Client: How does a binder cope with a surface where leucines and prolines lie among glutamates and a lysine? That is the site on this bacterial DUF5615 domain-containing protein, and my starting design is a nanobody.

Target: MKFLVDENVRKEVIEFLESSGYEVLLVPPGAEDEEIAQIAKETKSIILTHDQHFANILAYPPQEFSGIIRIKIHPPKAEDITAALHNLLNKLSYEEINKRLIVLEKDGFRIR

Starting nanobody: EVQLVESGGGLVQAGGSLRLSCVASGITIIGRQMAWYRQPPGNERDWVATIKNEDIAYADSVKGRFTVSRDNAKNTLYLQMNSLEPEDTATYYCWDGRDNIWGQGTLVTVSS

A model of the two together, with the target as the first chain:
């Protein structure tokens, strides 16, 4: 699995993904949402983002992507995000993430 | 000292081609996420292309015309620009995602 991580995601979360054996691409600084979507499609990366724009299924139909994980954890503490992400990745295979929108919450996740 | 130095810019007629180089020193480009950006006169810096290992993505405006590549032996990133248009006129920058290092830029002017 590859992740495309927006620049607002904490370094500790990136380190967790890398140490778990996943490849991580960074969203280029200043990239617009359409550019992020294009990078994700071309590299077949799962979008990992805080941005609710990617949860808009009319603008970003999940079936066009390798997965979209919208982080909805407030406050966005790295340990809470890492723990929630660890739980998600232990429960879902790539096939279950692919073409899906997943909302990551402190106490679990919702597949939309 | 870590540096990225762009070169190869210049004046070219519409429809022409240029190849830009970004020579890295103080780091190896192998395994790093690198990108090309451009800043048109009086405008914000725009993403052009991203590369990490085998993962490559391009902005829609340059797709099919621009190609990013590497020469690991020369520690150099390239941007081959074909079918240049006046709208491609900009200062082009190389970016290293691991250390968030920018080059000084190289100016490309495309005349009609």
């Amino acid at each position: 699995m590859k992740f495309l991580v927006d620049e607002n995601v904490r370094k500790e979360v990136i380190e967790f993904l890398e140490s778990s054996g996943y490849e991580v691409l960074l969203v280029p600084p200043g990239a617009e949402d359409e550019e992020i979507a294009q990078i994700a499609k071309e590299t077949k990366s799962i979008i990992l983002t805080h941005d609710q724009h990617f949860a808009n299924i009319l603008a970003y139909p999940p079936q066009e992507f390798s997965g979209i994980i919208r982080i909805k954890i407030h406050p966005p503490k790295a340990e809470d995000i890492t723990a929630a992400l660890h739980n998600l990745l232990n429960k879902l295979s790539y096939e279950e993430i692919n073409k899906r929108l997943i909302v990551l919450e402190k106490d679990g996740f919702r597949i939309r | 000292e870590v540096q990225l130095v762009e070169s190869g810019g210049g004046l070219v007629q519409a429809g022409g081609s240029l190849r830009l180089s970004c020579v890295a020193s103080g780091i190896t480009i192998i395994g790093r996420q690198m990108a090309w950006y451009r800043q048109p006169p009086g405008n914000e810096r725009d993403w052009v292309a991203t590369i990490k290992n085998e993962d490559i993505a391009y902005a829609d405006s340059v797709k099919g015309r621009f190609t990013v590549s590497r020469d690991n032996a020369k520690n150099t990133l390239y941007l081959q620009m074909n079918s240049l248009e006046p709208e491609d006129t900009a200062t082009y920058y190389c970016w290293d995602g691991r250390d968030n290092i920018w080059g000084q830029g190289t100016l490309v002017t495309v005349s009609s």

Consultant: It has to cover greasy side chains while accommodating the charges beside them, across strands, a loop and a helix. All structures and binding changes here are computed predictions, unconfirmed by measurement. Numbering runs sequentially along each chain, without an antibody scheme. Each variant is compared with the current lead, initially your starting design.

Client: N53 in the binder's CDR2 only grazes target E23. Does N53S weaken or strengthen binding?

Consultant: Neither; predicted binding is steady. Serine makes no lasting contact, but there was little to lose. The lead keeps N53.

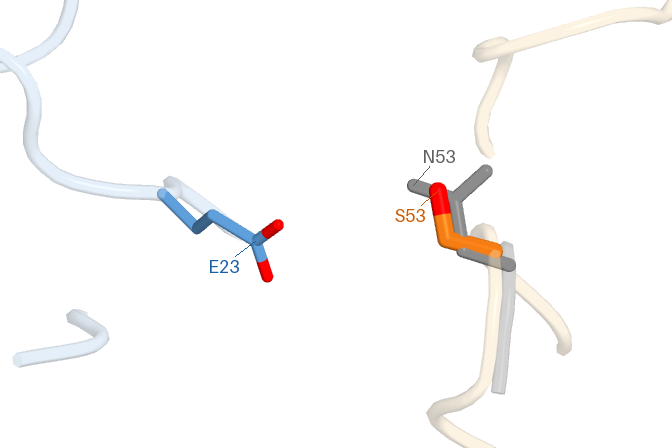
N53S beside target E23, with the old side chain gray, the new one orange and target residues blue. The close-ups each come from a single predicted structure, whose polar contacts are dashed; the description keeps to bonds found in a majority of the models.

Client: Q33 in CDR1 rests against target L25 and L26 and hydrogen-bonds to the L26 backbone. Does Q33F make a better or a worse binder?

Consultant: A far worse one, by prediction, with no reliable binding pose. Phenylalanine might seem suited to leucines, but it cannot make glutamine's hydrogen bond, and its ring may not fit.

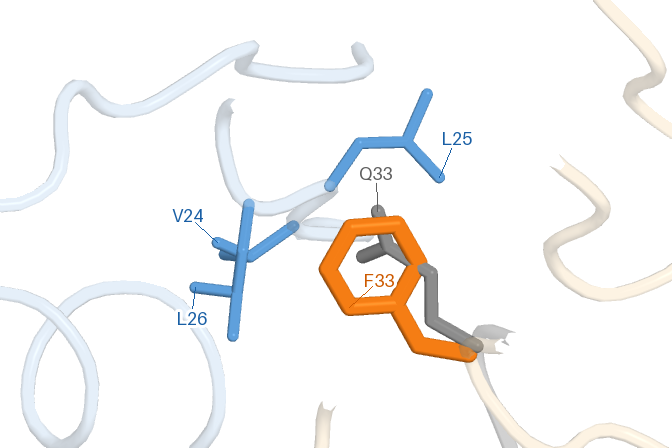
Q33F laid onto the earlier design's pose, with target V24, L25 and L26.

Client: Y58 in CDR2 hydrogen-bonds through its backbone to Q38 and E42 on the target's helix. Does Y58N cost us anything?

Consultant: No, binding is expected to hold. The bond to E42 remains, though the one to Q38 goes. Since the contact uses the backbone, the side chain probably matters little. Y58 stays.

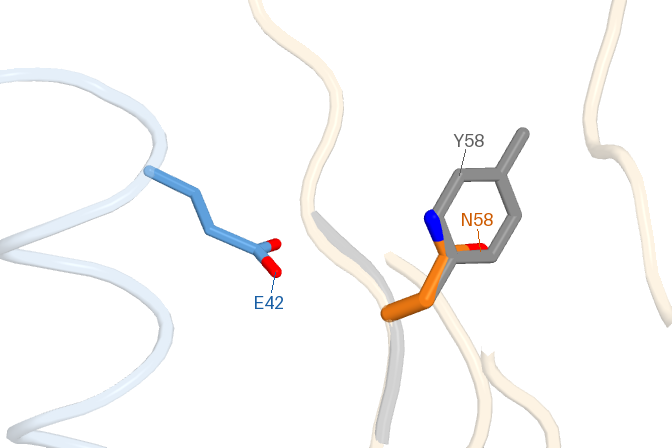
Y58N near target E42.

Client: K52 in CDR2 lies against target L25 and hydrogen-bonds to the backbone of target V24. Does K52F weaken or strengthen binding?

Consultant: It strengthens predicted binding greatly, and becomes the current lead. The ring packs against target E23 and L25, and likely covers the leucine better than a flexible, charged lysine does.

The framework's contacts also change. Binder Y37 trades its hydrogen bond to the target's P29 backbone for packing and a hydrogen bond with E35, while binder W47 leaves target P28 and gains Q38. Binder Q33 loses its packing on target L26. The benefit may therefore extend beyond the ring itself.

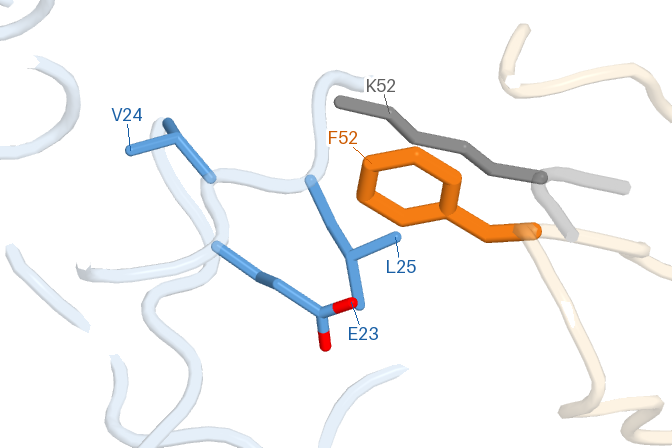
K52F with target E23, V24 and L25.

Client: G97 in CDR3 just brushes target L26. Is the binder better or worse with G97H?

Consultant: Far worse in the prediction, and no dependable pose emerges. A bulky, polar ring is probably more than the space beside that leucine can take.

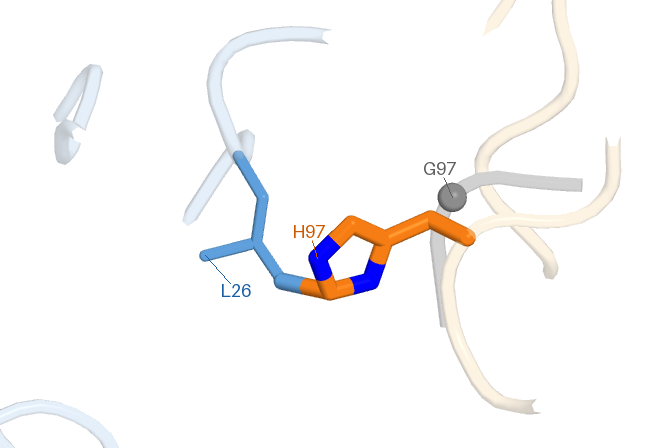
G97H near target L26.

Client: In the current lead, Q33 touches target L25 and still bonds to the L26 backbone. Is there a cost to Q33M?

Consultant: Yes, a large predicted loss, again without a trustworthy pose. Methionine is flexible and close to glutamine in size, so bulk alone is a poor explanation. Like phenylalanine, it lacks the amide, which points to the hydrogen bond as the important feature.

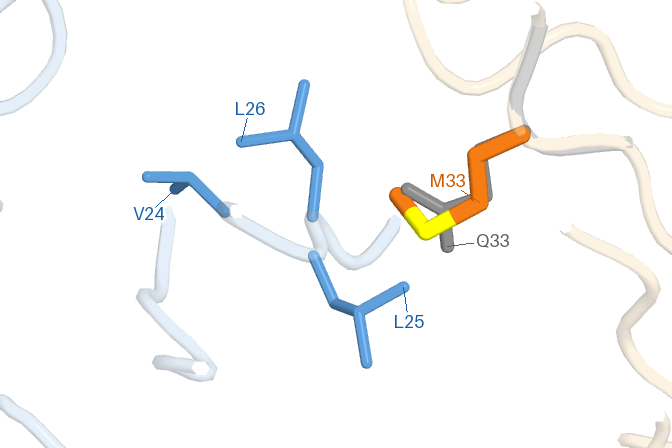
Q33M laid onto the earlier design's pose, with target V24, L25 and L26.

Client: Back at G97, with its faint contact to target L26, does G97A weaken or strengthen binding?

Consultant: It strengthens the modelled binding and joins K52F in the current lead. Alanine packs against L26. Its methyl group plausibly fills a small nonpolar gap that could not hold histidine.

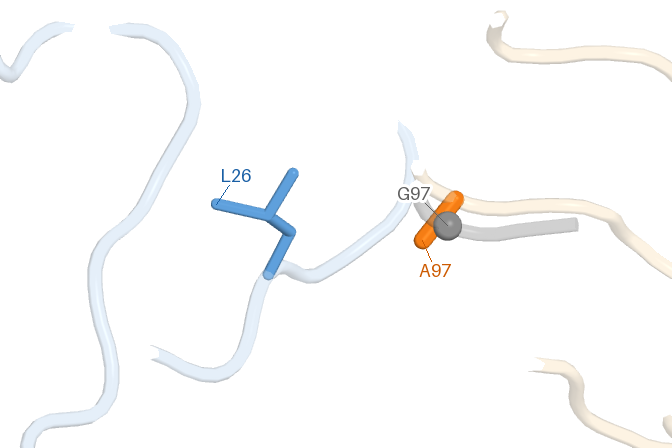
G97A near target L26.

Client: In this lead, N53 hydrogen-bonds to target E23. Would N53F give a better or a worse binder?

Consultant: A worse one, as computed. Phenylalanine packs on E23 instead, and binder F52 gains contact with target K2 and T43. More contact need not help: the ring may shield the glutamate from water without offering it a polar partner. N53 stays.

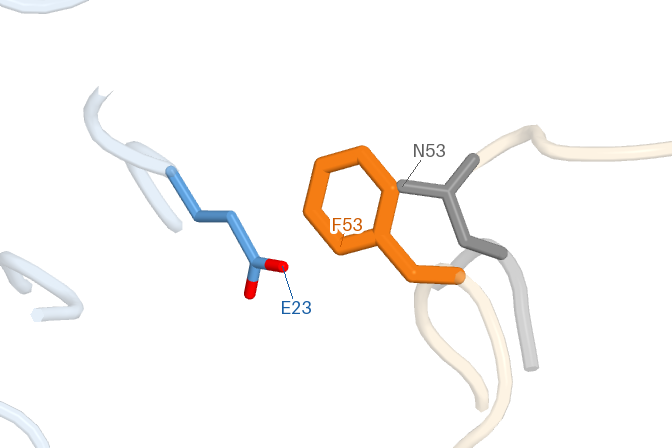
N53F beside target E23.

Client: D55 in CDR2 forms a salt bridge with target K2, but also sits near the like charge of target E23. Does D55I cost us binding?

Consultant: No, it is predicted to gain binding, so the current lead becomes K52F/D55I/G97A. Isoleucine packs against target K2, E23, L25 and T43. Lysine and glutamate have hydrocarbon stems, so this spot is greasier than its charges suggest. Packing there, along with relief from repulsion, apparently outweighs the salt bridge.

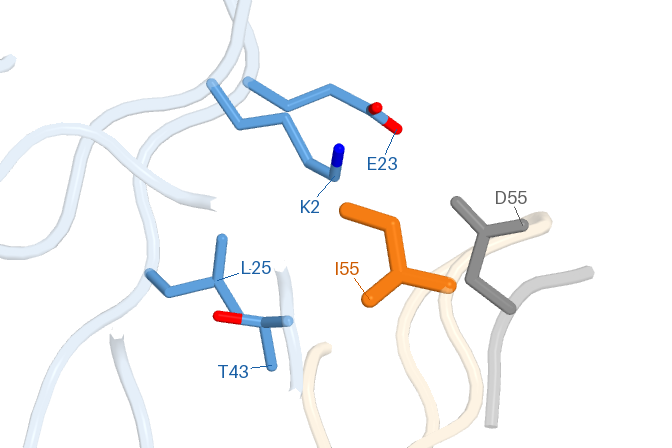
D55I among target K2, E23, L25 and T43.

Client: A97 now sits against target L26. Does A97L weaken or strengthen binding?

Consultant: It weakens predicted binding sharply. Leucine still reaches L26, but the pose shifts. Binder Y37 loses target P28 and its hydrogen bond to E35, bonding to the P29 backbone instead. Binder W47 picks up target P28 and A31, and binder Q33 comes off target L25. The larger side chain seems to push the nanobody out of position, so A97 stays.

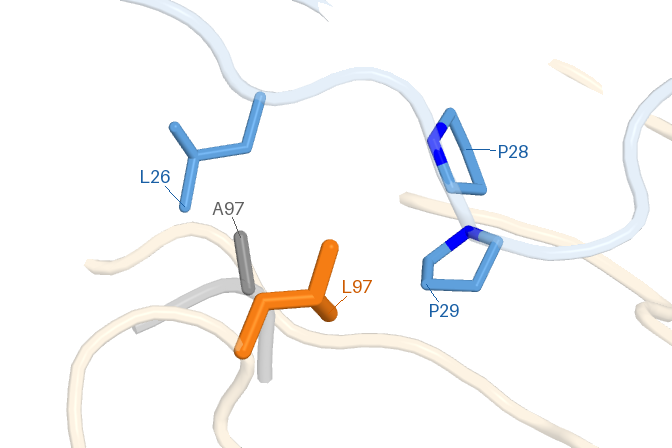
A97L with target L26, P28 and P29.

Client: Given N53's hydrogen bond to target E23, does N53G leave the binder better or worse?

Consultant: Neither; it is computed to be comparable. Glycine holds no steady contact, which suggests that the bond contributes little, perhaps because water serves the glutamate equally well. The lead is unchanged.

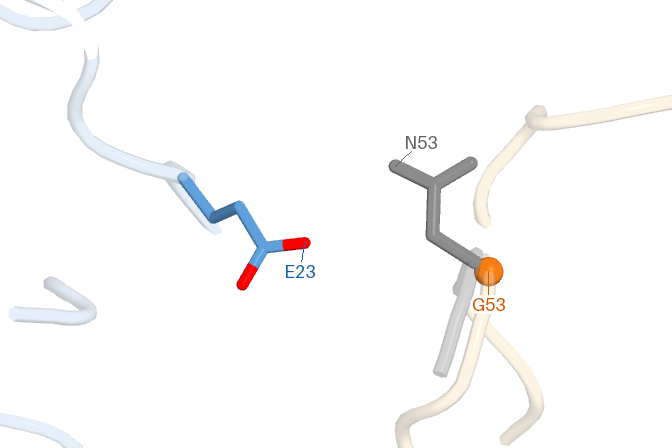
N53G beside target E23.

Client: At that same asparagine, bonded to target E23, does N53A cost anything?

Consultant: No cost is predicted, and the lead stands. Alanine scarcely reaches E23. With serine and glycine also tolerated, the phenylalanine's penalty probably comes from its bulk more than from the missing bond.

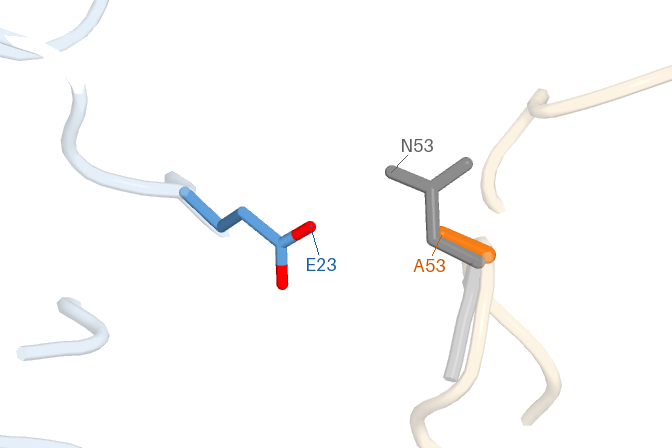
N53A beside target E23.

Client: N100 in CDR3 leans on P29 in the target's loop. Does N100D weaken or strengthen binding?

Consultant: Neither, in the model. Aspartate has nearly the same shape and keeps the P29 contact, and its charge seems to matter little here. N100 is retained.

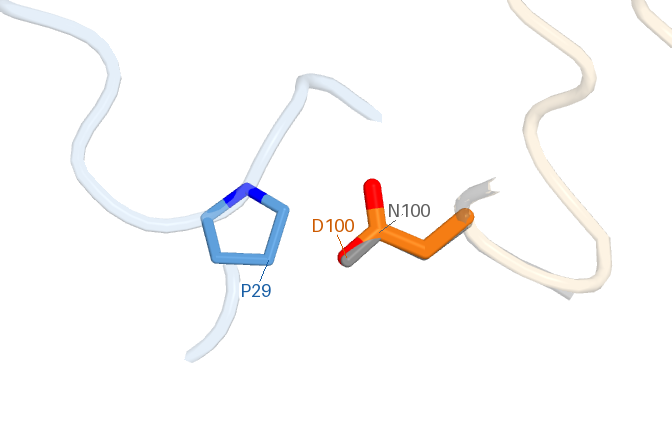
N100D near target P29.

Client: In the current lead, F52 packs against target L25. Is F52L a better or a worse binder?

Consultant: It is predicted to be comparable. Leucine covers L25 too, so an aromatic ring appears unnecessary. F52 remains in the lead.

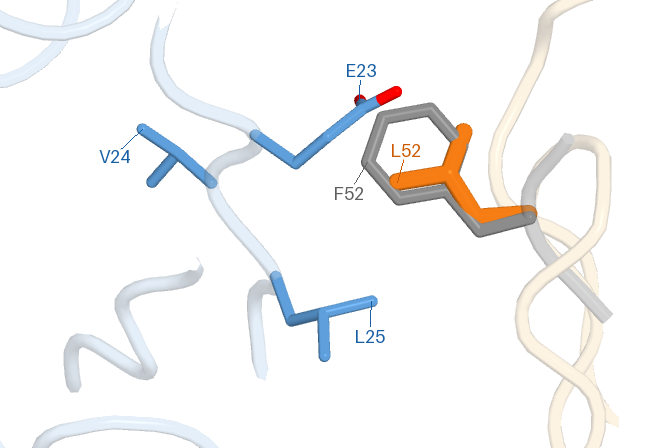
F52L with target E23, V24 and L25.

Client: And does F52Y, at that same contact with target L25, cost us anything?

Consultant: No, expected binding holds. Tyrosine keeps the packing, and its hydroxyl brings no evident advantage, so F52 stays. What these three residues share is a sizeable, uncharged surface to lay over L25.

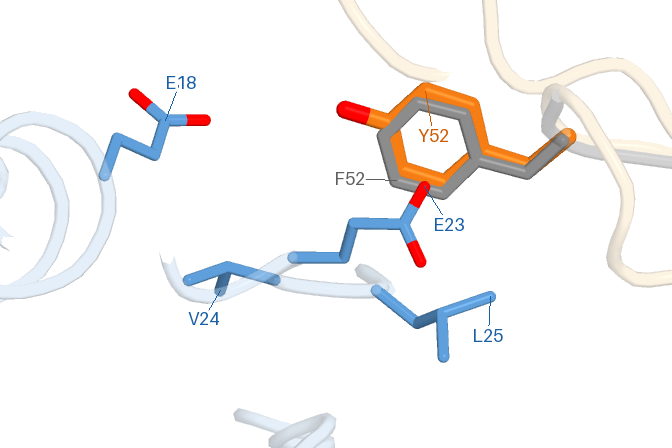
F52Y with target E18, E23, V24 and L25.

Client: Y58 now makes only glancing contact with target E42. Does Y58H weaken or strengthen binding?

Consultant: Neither; the prediction is level and the lead is unchanged. Histidine is just as peripheral. Binder D60 gains a backbone hydrogen bond to target Q38, without apparent benefit. As with asparagine, the side chain at 58 seems to count for little.

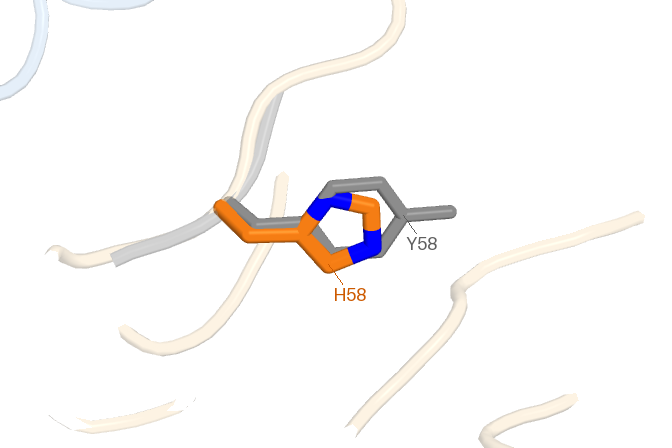
Y58H, with no target residue close enough to be drawn.

Client: I55 nestles among target K2, E23, L25 and T43. Does I55A make the binder better or worse?

Consultant: Worse, by prediction. Alanine keeps none of those contacts steadily, presumably because it is too short. It is as uncharged as isoleucine, so removing aspartate's charge is unlikely to be the whole benefit of I55, which stays.

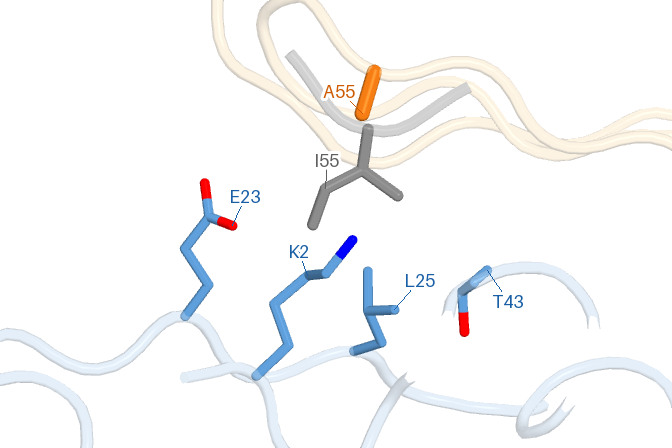
I55A with target K2, E23, L25 and T43.

Client: Q33 again packs on target L25 and L26 and bonds to the L26 backbone. Does Q33F cost anything in the current lead?

Consultant: Yes, predicted binding falls steeply, and no convincing pose is found. The improvements elsewhere do not appear to make the glutamine dispensable.

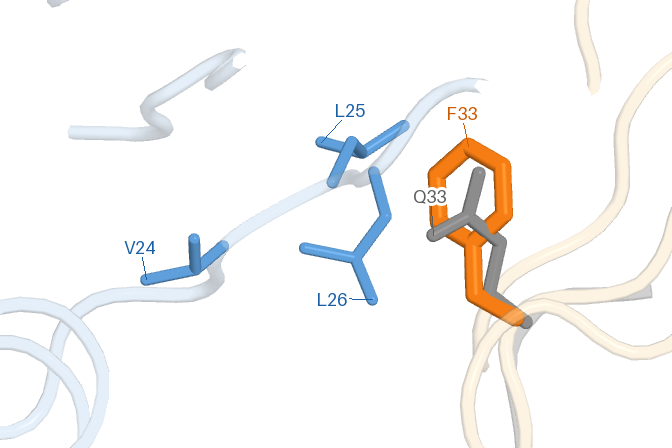
Q33F laid onto the current lead's pose, with target V24, L25 and L26.

Client: Returning to I55 and its packing on target K2, E23, L25 and T43, does I55P weaken or strengthen binding?

Consultant: It weakens the computed binding. Proline only skims K2. Its ring folds back onto the backbone, so it probably lacks the reach, as alanine does, and it may also distort the loop.

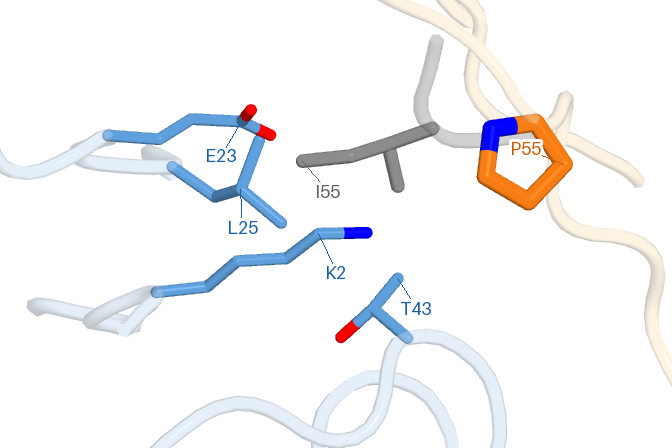
I55P with target K2, E23, L25 and T43.

Client: Which design comes out best overall?

Consultant: K52F/D55I/G97A, which is predicted to bind far better than the start, with a confidently modelled interface.

Its sequence: EVQLVESGGGLVQAGGSLRLSCVASGITIIGRQMAWYRQPPGNERDWVATIFNEIIAYADSVKGRFTVSRDNAKNTLYLQMNSLEPEDTATYYCWDARDNIWGQGTLVTVSS

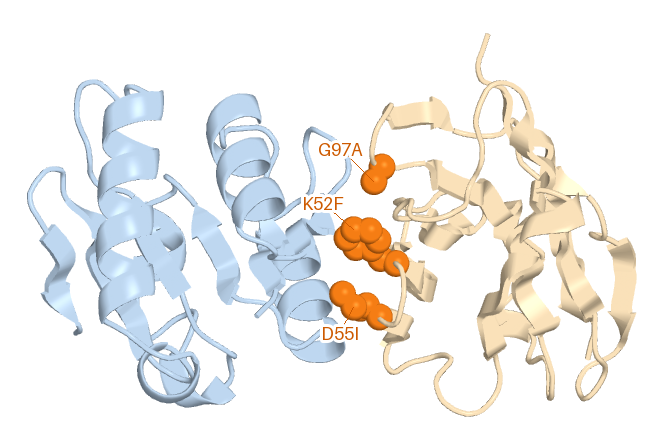
The whole final complex, target pale blue and binder pale orange, with side chains that differ from the start as orange spheres.

Client: So what does this target want from a binder?

Consultant: The predictions favor nonpolar packing around the target's L25 and L26, with a hydrogen bond to the L26 backbone. On the binder, that means glutamine at 33 and a sizeable hydrophobic residue at 52, whether phenylalanine, leucine or tyrosine. Position 55 does best with isoleucine, long enough to reach L25 and its neighbors, and 97 with the small methyl of alanine.

Around this core, binder Y37, R45, W95 and W102 meet target P28, binder W47 and A57 lie on the helix, Y37 bonds to target E35, and binder K63 pairs with target E42. None of these binder residues is varied, so their individual worth is unknown. Binder positions 58 and 100 tolerate the changes tried, and 53 accepts small residues.

The predictions argue against trading Q33's amide for a greasy side chain, crowding 97, putting phenylalanine at 53, or using alanine, proline or the original aspartate at 55. They favor hydrophobic side chains where these fit the available space and leave that backbone hydrogen bond intact.